The target was the ribonuclease P protein component from Chloroflexota: MEKKFRLRKSKDFLQFRSGRKTYSDQLLRILFRFNCTSFSRVGFSVGKNVGNAVTRNRIKRRLREIVVLSDLLSSFQGDLIIIAKPNSGKSSFDDIRNSLISLVKRI

The starting binder was a nanobody: QVQLQESGGGLVQPGGSLRLSCAASGSLLSIDSVGWYRQPPGKQREWVATISRSGRTLYADSVKGRFAISRDNAKNTVYLQMNDLKPEDTAVYYCNAYQKDEESWGQGTQVTVSS

This is the structural model for those sequences.
């Protein structure tokens, strides 16, 4: 996934402190904001509460794969942060994918 | 905030089945997801299953193939069908729901699988 489609810097995440829409299920939480660009961007937040470094890296990789394989950035216009909850560390790829797709449909 | 009430818990022998119910105040159509959690004796609460507003189902690996979550929008109720029960499934079972980012919990129902 090209860097221009990624929210990577701390300042990108800080803009989500206000003016956002938020949706959750038992595996994930998403934050959405309109942006001023012609394309959508995505950021990932996988904290220590999800598991050890191996687990966190696996979950982050799975989320990136889902975004690419599902063409998720075509489903909305704006900036999206995907936040993993601890349960996602105990879930299959397909369950994480189904969670993310269901949440994005609410935007 | 939605109110949730679990029912259907009880004592069952290993290999048996139970169906739990989670009745919601108001319409299930306004609820984004309903999940089941369980808290085994002396352990932390753990996620079991989720059903989304559109009917997508998600399961923890430990219950796949044995448990089935479903919803009945007319009755505003979510069900957890638990088959092939094992002693390790013994826990207090809670349902919860998300309405956007707002989380609500039921009071819990005890499931005991005797060995």
């Amino acid at each position: 996934m090209e860097k221009k489609f990624r929210l990577r810097k701390s300042k990108d995440f800080l803009q989500f402190r206000s003016g956002r829409k938020t949706y959750s299920d038992q595996l994930l939480r998403i934050l959405f904001r309109f942006n001023c660009t012609s394309f959508s961007r995505v950021g990932f937040s996988v904290g220590k509460n999800v598991g050890n470094a191996v687990t966190r890296n696996r979950i982050k990789r799975r989320l990136r794969e889902i975004v690419v394989l599902s063409d998720l950035l075509s489903s909305f216009q704006g900036d999206l942060i995907i936040i993993a909850k601890p349960n996602s560390g105990k879930s299959s790829f397909d369950d994480i994918r189904n969670s993310l797709i269901s949440l994005v449909k609410r935007i | 905030q939605v109110q949730l009430q679990e029912s259907g818990g009880g004592l069952v022998q290993p290999g048996g089945s139970l169906r739990l119910s989670c009745a919601a105040s108001g319409s299930l159509l306004s609820i984004d997801s309903v999940g089941w959690y369980r808290q085994p004796p002396g352990k932390q609460r753990e996620w079991v299953a989720t059903i989304s507003r559109s009917g997508r189902t998600l399961y923890a690996d430990s219950v796949k193939g044995r448990f089935a979550i479903s919803r009945d929008n007319a009755k505003n109720t979510v069900y957890l069908q638990m088959n092939d029960l094992k002693p390790e499934d013994t826990a207090v079972y809670y349902c919860n729901a998300y309405q956007k980012d707002e989380e609500s919990w039921g009071q819990g129902t005890q499931v005991t699988v005797s060995s």

Both chains are numbered sequentially, without an antibody numbering scheme. The site spanned the target's T22–R29 strand and loop segment, K85–S92, and a helical face from D95 to R106. Target Q26 was central, hydrogen-bonded by nanobody S33, T50 and N96. All structures were models, and every effect on binding was predicted from them, not measured. Each round changed the template, the best nanobody so far.

## Round 1

L58N, Q99E and K100N came first. L58 had packed against target L27, D95, N98 and S99, while Q99 had no steady partner. K100 lay on target Y23 and paired backbones with S24. The calculation disfavored the set. No reliable pose emerged, though making the contact at 58 polar may have contributed.

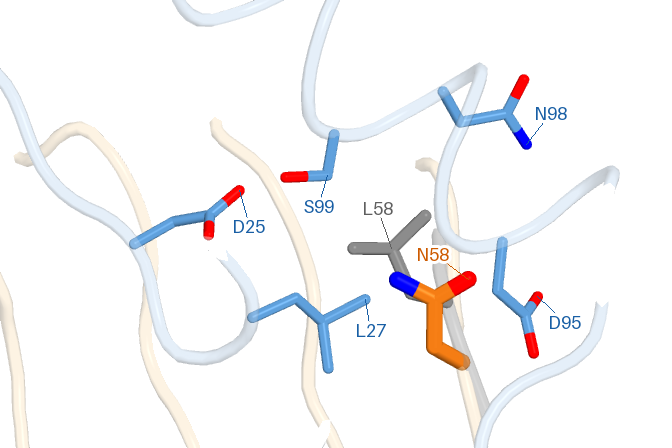
L58N near target L27, D95, N98 and S99, with the old side chain gray, the new one orange and target residues blue. Only one of the repeated predictions is pictured each time, with dashes for its possible hydrogen bonds; the discussion ignores those that don't recur across predictions.

## Round 2

N96Q, Y98L and D101T altered CDR3. N96 had hydrogen-bonded to target Q26, Y98 covered target S24–Q26 and bonded to K85, and D101 held target S24 and R29. This combination was disfavored, its placement uncertain. Removing an aromatic face and a salt bridge together was plausibly costly.

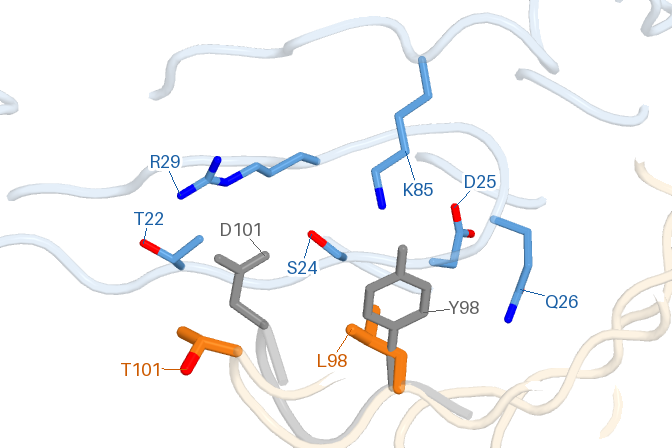
Y98L and D101T, overlaid on the earlier pose, by target S24–Q26, R29 and K85.

## Round 3

D32Y replaced the salt-bridge partner of target R106, and K100I the residue against target Y23. The pair was disfavored and could not be docked convincingly. Isoleucine can still make backbone hydrogen bonds, so the missing acid was an obvious, unproven suspect.

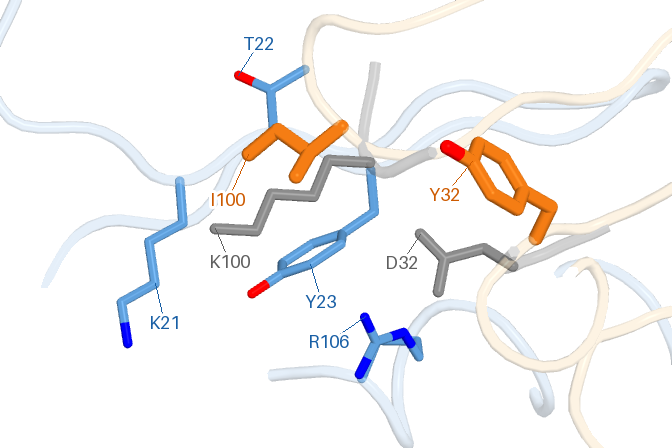
K100I and D32Y, overlaid on the earlier pose, by target Y23 and R106.

## Round 4

D32W and R53W put tryptophans at two positions beside target R106, where D32 had offered an opposite charge and R53 a like one. The calculation disfavored them and found no dependable pose. Any relief of repulsion apparently failed to offset the added bulk or lost salt bridge.

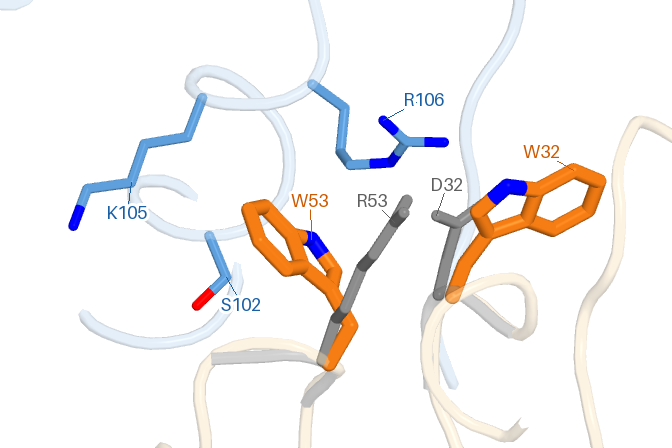
D32W and R53W, overlaid on the earlier pose, by target S102, K105 and R106.

## Round 5

D32H and R53L tried smaller replacements for the same two neighbors of target R106. These too were disfavored, with no settled interface. That pointed more toward charge than bulk, since a mostly neutral histidine substitutes poorly for aspartate.

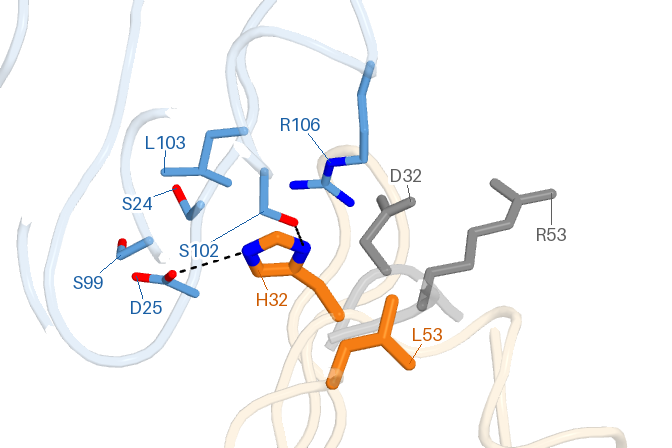
D32H and R53L near target D25, S102 and R106.

## Round 6

R56P and L58V changed CDR2. R56 had hydrogen-bonded to target N98 but sat near the positive K105, and L58 spanned target L27, D95, N98 and S99. The calculation favored the pair, which became the template. P56 only grazed target N98 and S102, and V58 packed on D95 alone. With less contact, the gain may have come from reduced repulsion or a stiffer loop.

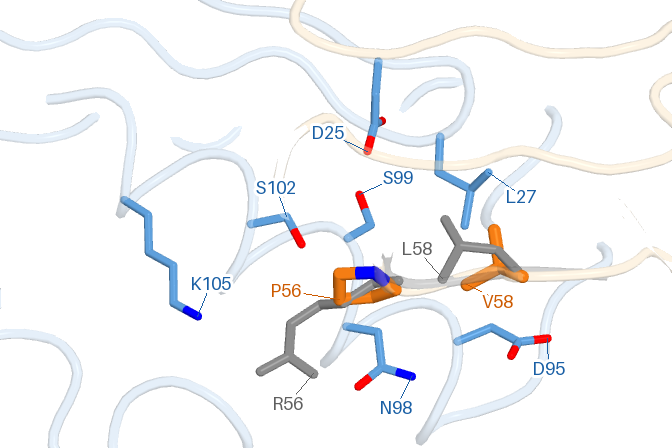
L58V and R56P by target L27, D95, N98, S102 and K105.

## Round 7

S52G, P56D and Y59K followed. S52 had hydrogen-bonded to target S102, P56 brushed target N98 and S102, and Y59 lightly touched target D95. The trio was strongly disfavored and gave no trustworthy pose. Adding glycine while removing proline could have loosened CDR2, despite new charges that looked complementary to the helix.

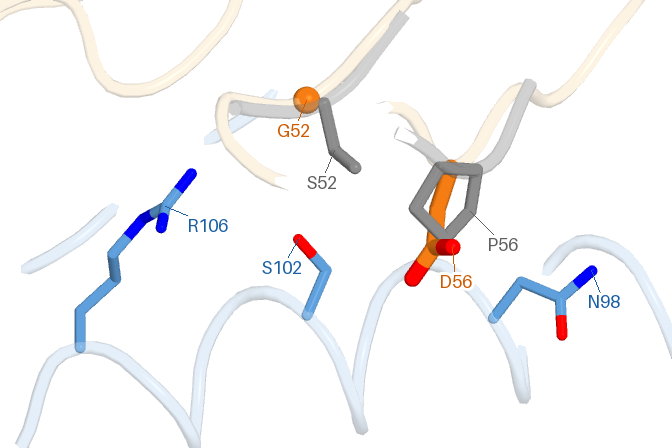
P56D and S52G near target N98, S102 and R106.

## Round 8

Y59F removed a hydroxyl from a residue skimming target D95. D101S shortened one that packed on target T22, hydrogen-bonded to S24 and formed a salt bridge with R29. The calculation strongly disfavored the variant, leaving its position unresolved. Serine, like threonine earlier, cannot balance arginine's charge, making D101S the likelier cause.

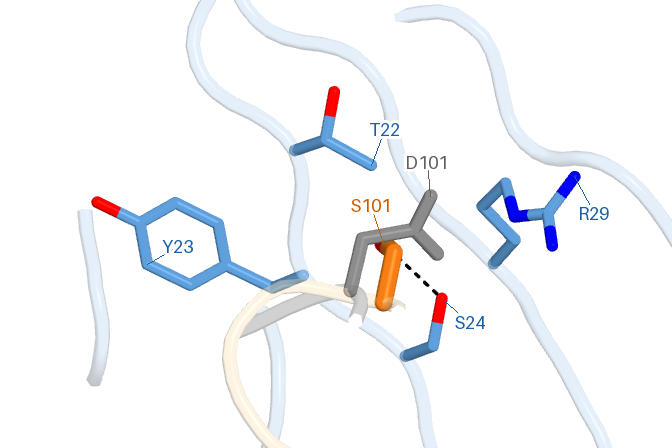
D101S by target T22, Y23, S24 and R29.

## Round 9

S33V, R53K and Y98A were combined. S33 had touched target D25 and bonded to Q26, R53 now lay against target R106, and Y98 covered target S24–Q26. The result was strongly disfavored, without a credible pose. Stripping both a hydroxyl and a ring from around target Q26 probably mattered more than exchanging positive side chains.

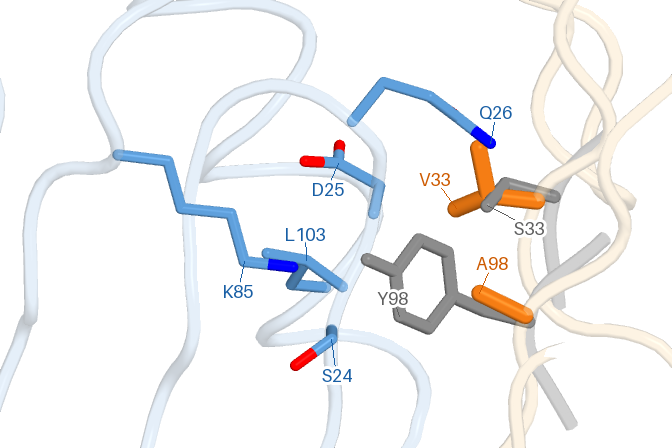
Y98A and S33V, overlaid on the earlier pose, by target S24–Q26 and K85.

## Round 10

D32L, P56Y and V58S replaced residues facing target R106, N98 and D95, respectively. The calculation strongly disfavored them, and no clear interface formed. The lost salt bridge, lost proline and polar residue at 58 were all possible causes.

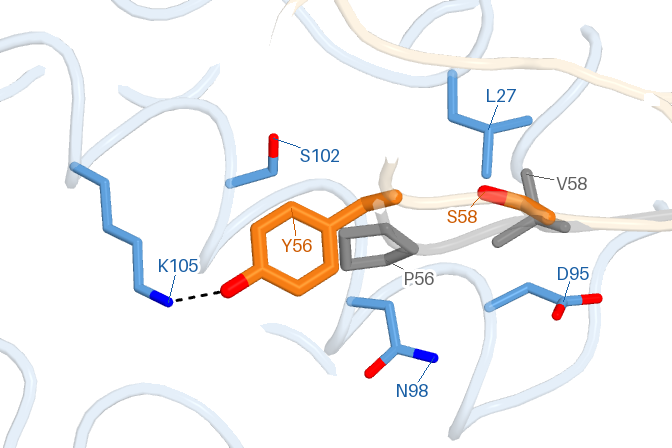
P56Y and V58S near target L27, D95, N98 and K105.

## Round 11

P56R restored arginine near target N98, V58T added a hydroxyl at the contact with target D95, and Y98F removed the hydroxyl bonded to target K85. This set was strongly disfavored. Without a reliable pose the cause was unclear, though renewed repulsion from target K105 was a candidate.

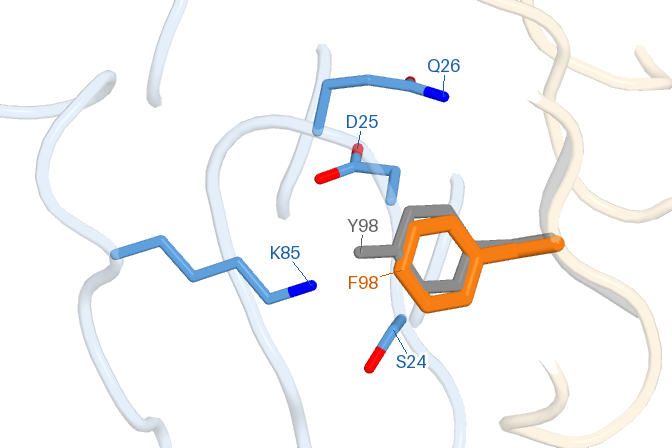
Y98F, overlaid on the earlier pose, by target S24–Q26 and K85.

## Round 12

S33N and G35V enlarged two CDR1 residues. S33 had hydrogen-bonded to target Q26, which G35 just reached. Both together were strongly disfavored and yielded no convincing complex, perhaps because the space around that glutamine was already full.

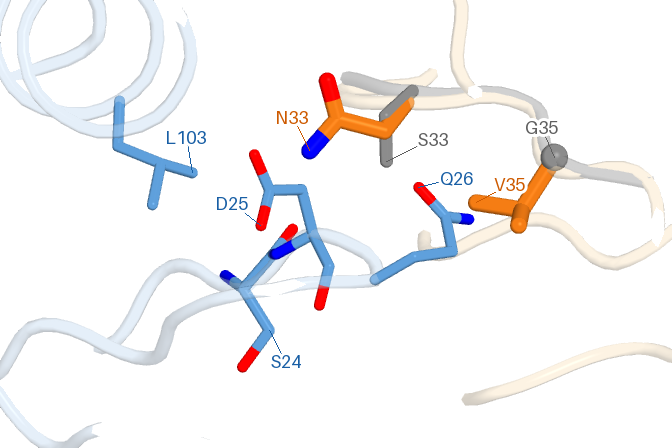
S33N and G35V, overlaid on the earlier pose, by target S24–Q26.

## Round 13

V58A trimmed the residue on target D95, Y98F removed the hydroxyl serving target K85, and K100N replaced the lysine on target Y23. The calculation favored all three together, and they were carried forward. A58 still touched target D95, to which Y59 regained a backbone hydrogen bond. F98 kept its packing on target S24–Q26. N100 preserved the old contacts and added a hydrogen bond to target R106, where a neutral amide plausibly suited better than lysine. Y98F and K100N had each appeared in disfavored sets, so those results had said little about them individually.

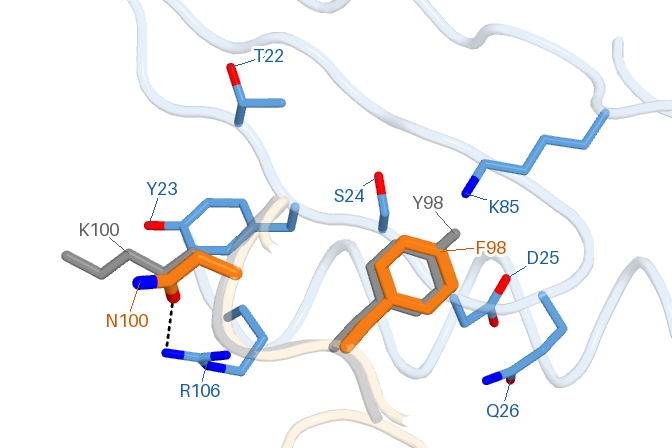
Y98F and K100N by target Y23–Q26, K85 and R106.

## Round 14

P56R was tried alone, replacing a proline that now packed on target N98. It was strongly disfavored, and the pose became uncertain. This isolated proline's advantage over arginine, probably through loop shape, avoidance of target K105's charge, or both.

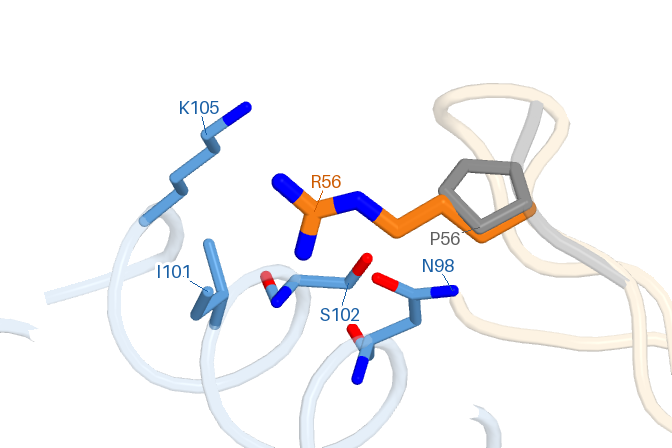
P56R, overlaid on the earlier pose, by target N98, S102 and K105.

## Round 15

V34M lengthened a residue at the edge of target Q26, and F98Y returned the hydroxyl to the ring over target S24–Q26. The calculation was essentially indifferent, and the template stayed. M34 remained peripheral, while Y98 recovered its hydrogen bond to target K85. The ring therefore seemed to matter more than that bond.

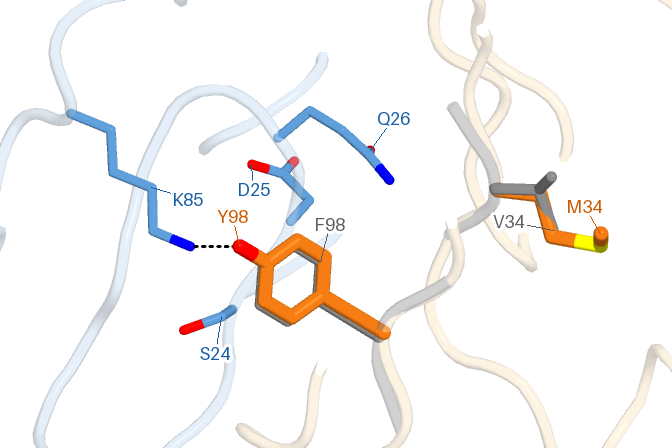
F98Y and V34M by target S24–Q26 and K85.

## Round 16

S52L enlarged a residue that by now made only slight contact with target S102. The change was favored and entered the template. L52 packed on target D25, N98 and S102, apparently filling space between loop and helix. That seemed to outweigh two losses at target D95, the backbone hydrogen bond from Y59 and the salt bridge from K64.

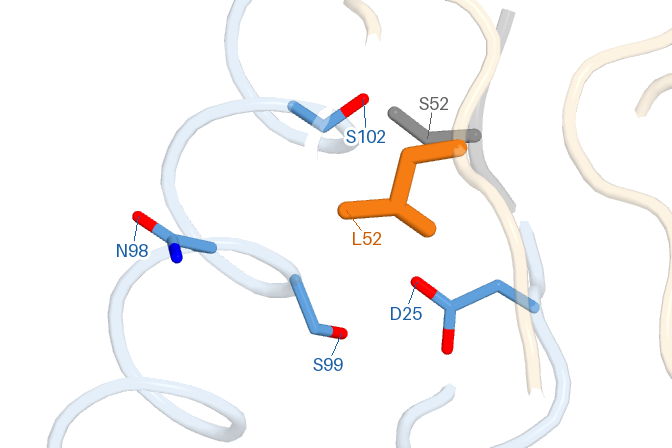
S52L by target D25, N98, S99 and S102.

## Round 17

G35S added a side chain next to target Q26, and F98G removed the ring covering target S24–Q26. The calculation strongly disfavored the pair and offered no firm placement. Losing the ring probably left that loop unsupported, although crowding at 35 could also have contributed.

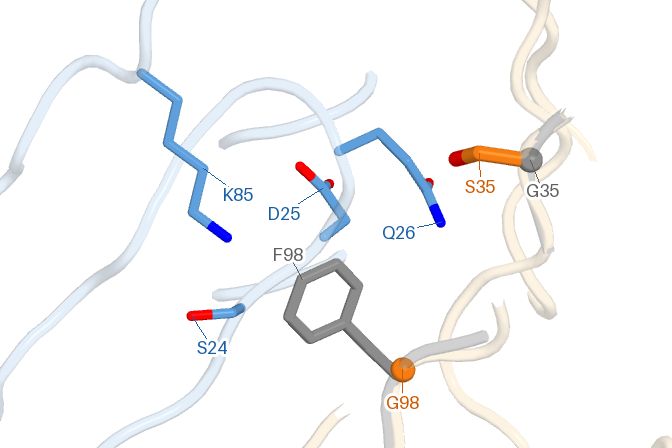
F98G and G35S, overlaid on the earlier pose, by target S24–Q26 and K85.

## Round 18

S33H alone replaced the serine that touched target D25 and bonded to Q26. It was strongly disfavored, with no dependable pose. Together with the valine and asparagine variants, this suggested a tight spot suited to a small hydroxyl.

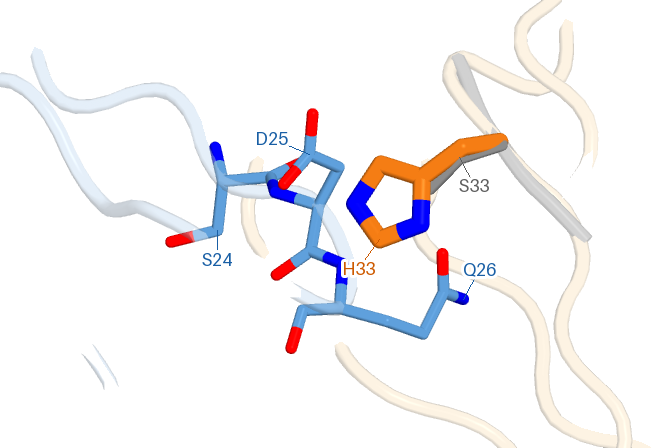
S33H, overlaid on the earlier pose, by target S24–Q26.

## Round 19

L52F enlarged the residue against target D25, N98 and S102, and S54P replaced a serine grazing target S102. The calculation favored the pair, and both were kept. F52 extended the packing to target L27 and S99, P54 settled on S102, and Y59 again bonded to D95 through its backbone. Fuller packing and a stiffer loop were both plausible reasons.

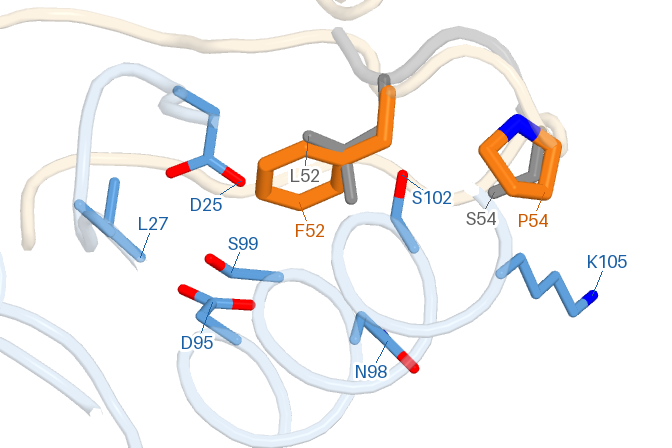
L52F and S54P by target D25, L27, N98, S99 and S102.

## What the target wants

The best design carried S52F, S54P, R56P, L58A, Y98F and K100N. The calculation strongly favored it over the start, and its modelled interface was confident.

Its sequence was: QVQLQESGGGLVQPGGSLRLSCAASGSLLSIDSVGWYRQPPGKQREWVATIFRPGPTAYADSVKGRFAISRDNAKNTVYLQMNDLKPEDTAVYYCNAFQNDEESWGQGTQVTVSS

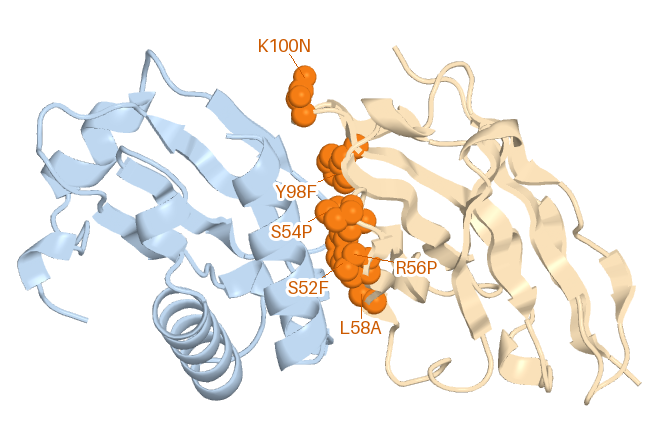
The final complex, with the target pale blue, the nanobody pale orange and side chains differing from the start as orange spheres.

The predictions favored enclosing target Q26 with nanobody S33, T50 and N96 as hydrogen-bond partners, Y37 and W47 as packing, and an aromatic ring at 98, while leaving G35 small. Toward the target's helix they favored a large hydrophobic residue at 52, prolines at 54 and 56, and a small nonpolar residue at 58. At the edges, the favored designs kept nanobody D32 and D101 against target R106 and R29, and the best had a neutral amide at 100.

The clearest changes to avoid, each tested alone, were histidine at 33 and arginine in place of proline at 56. Removing either acid, losing the ring at 98 or making 58 polar also accompanied poorer predicted binding, but only in combination with other changes.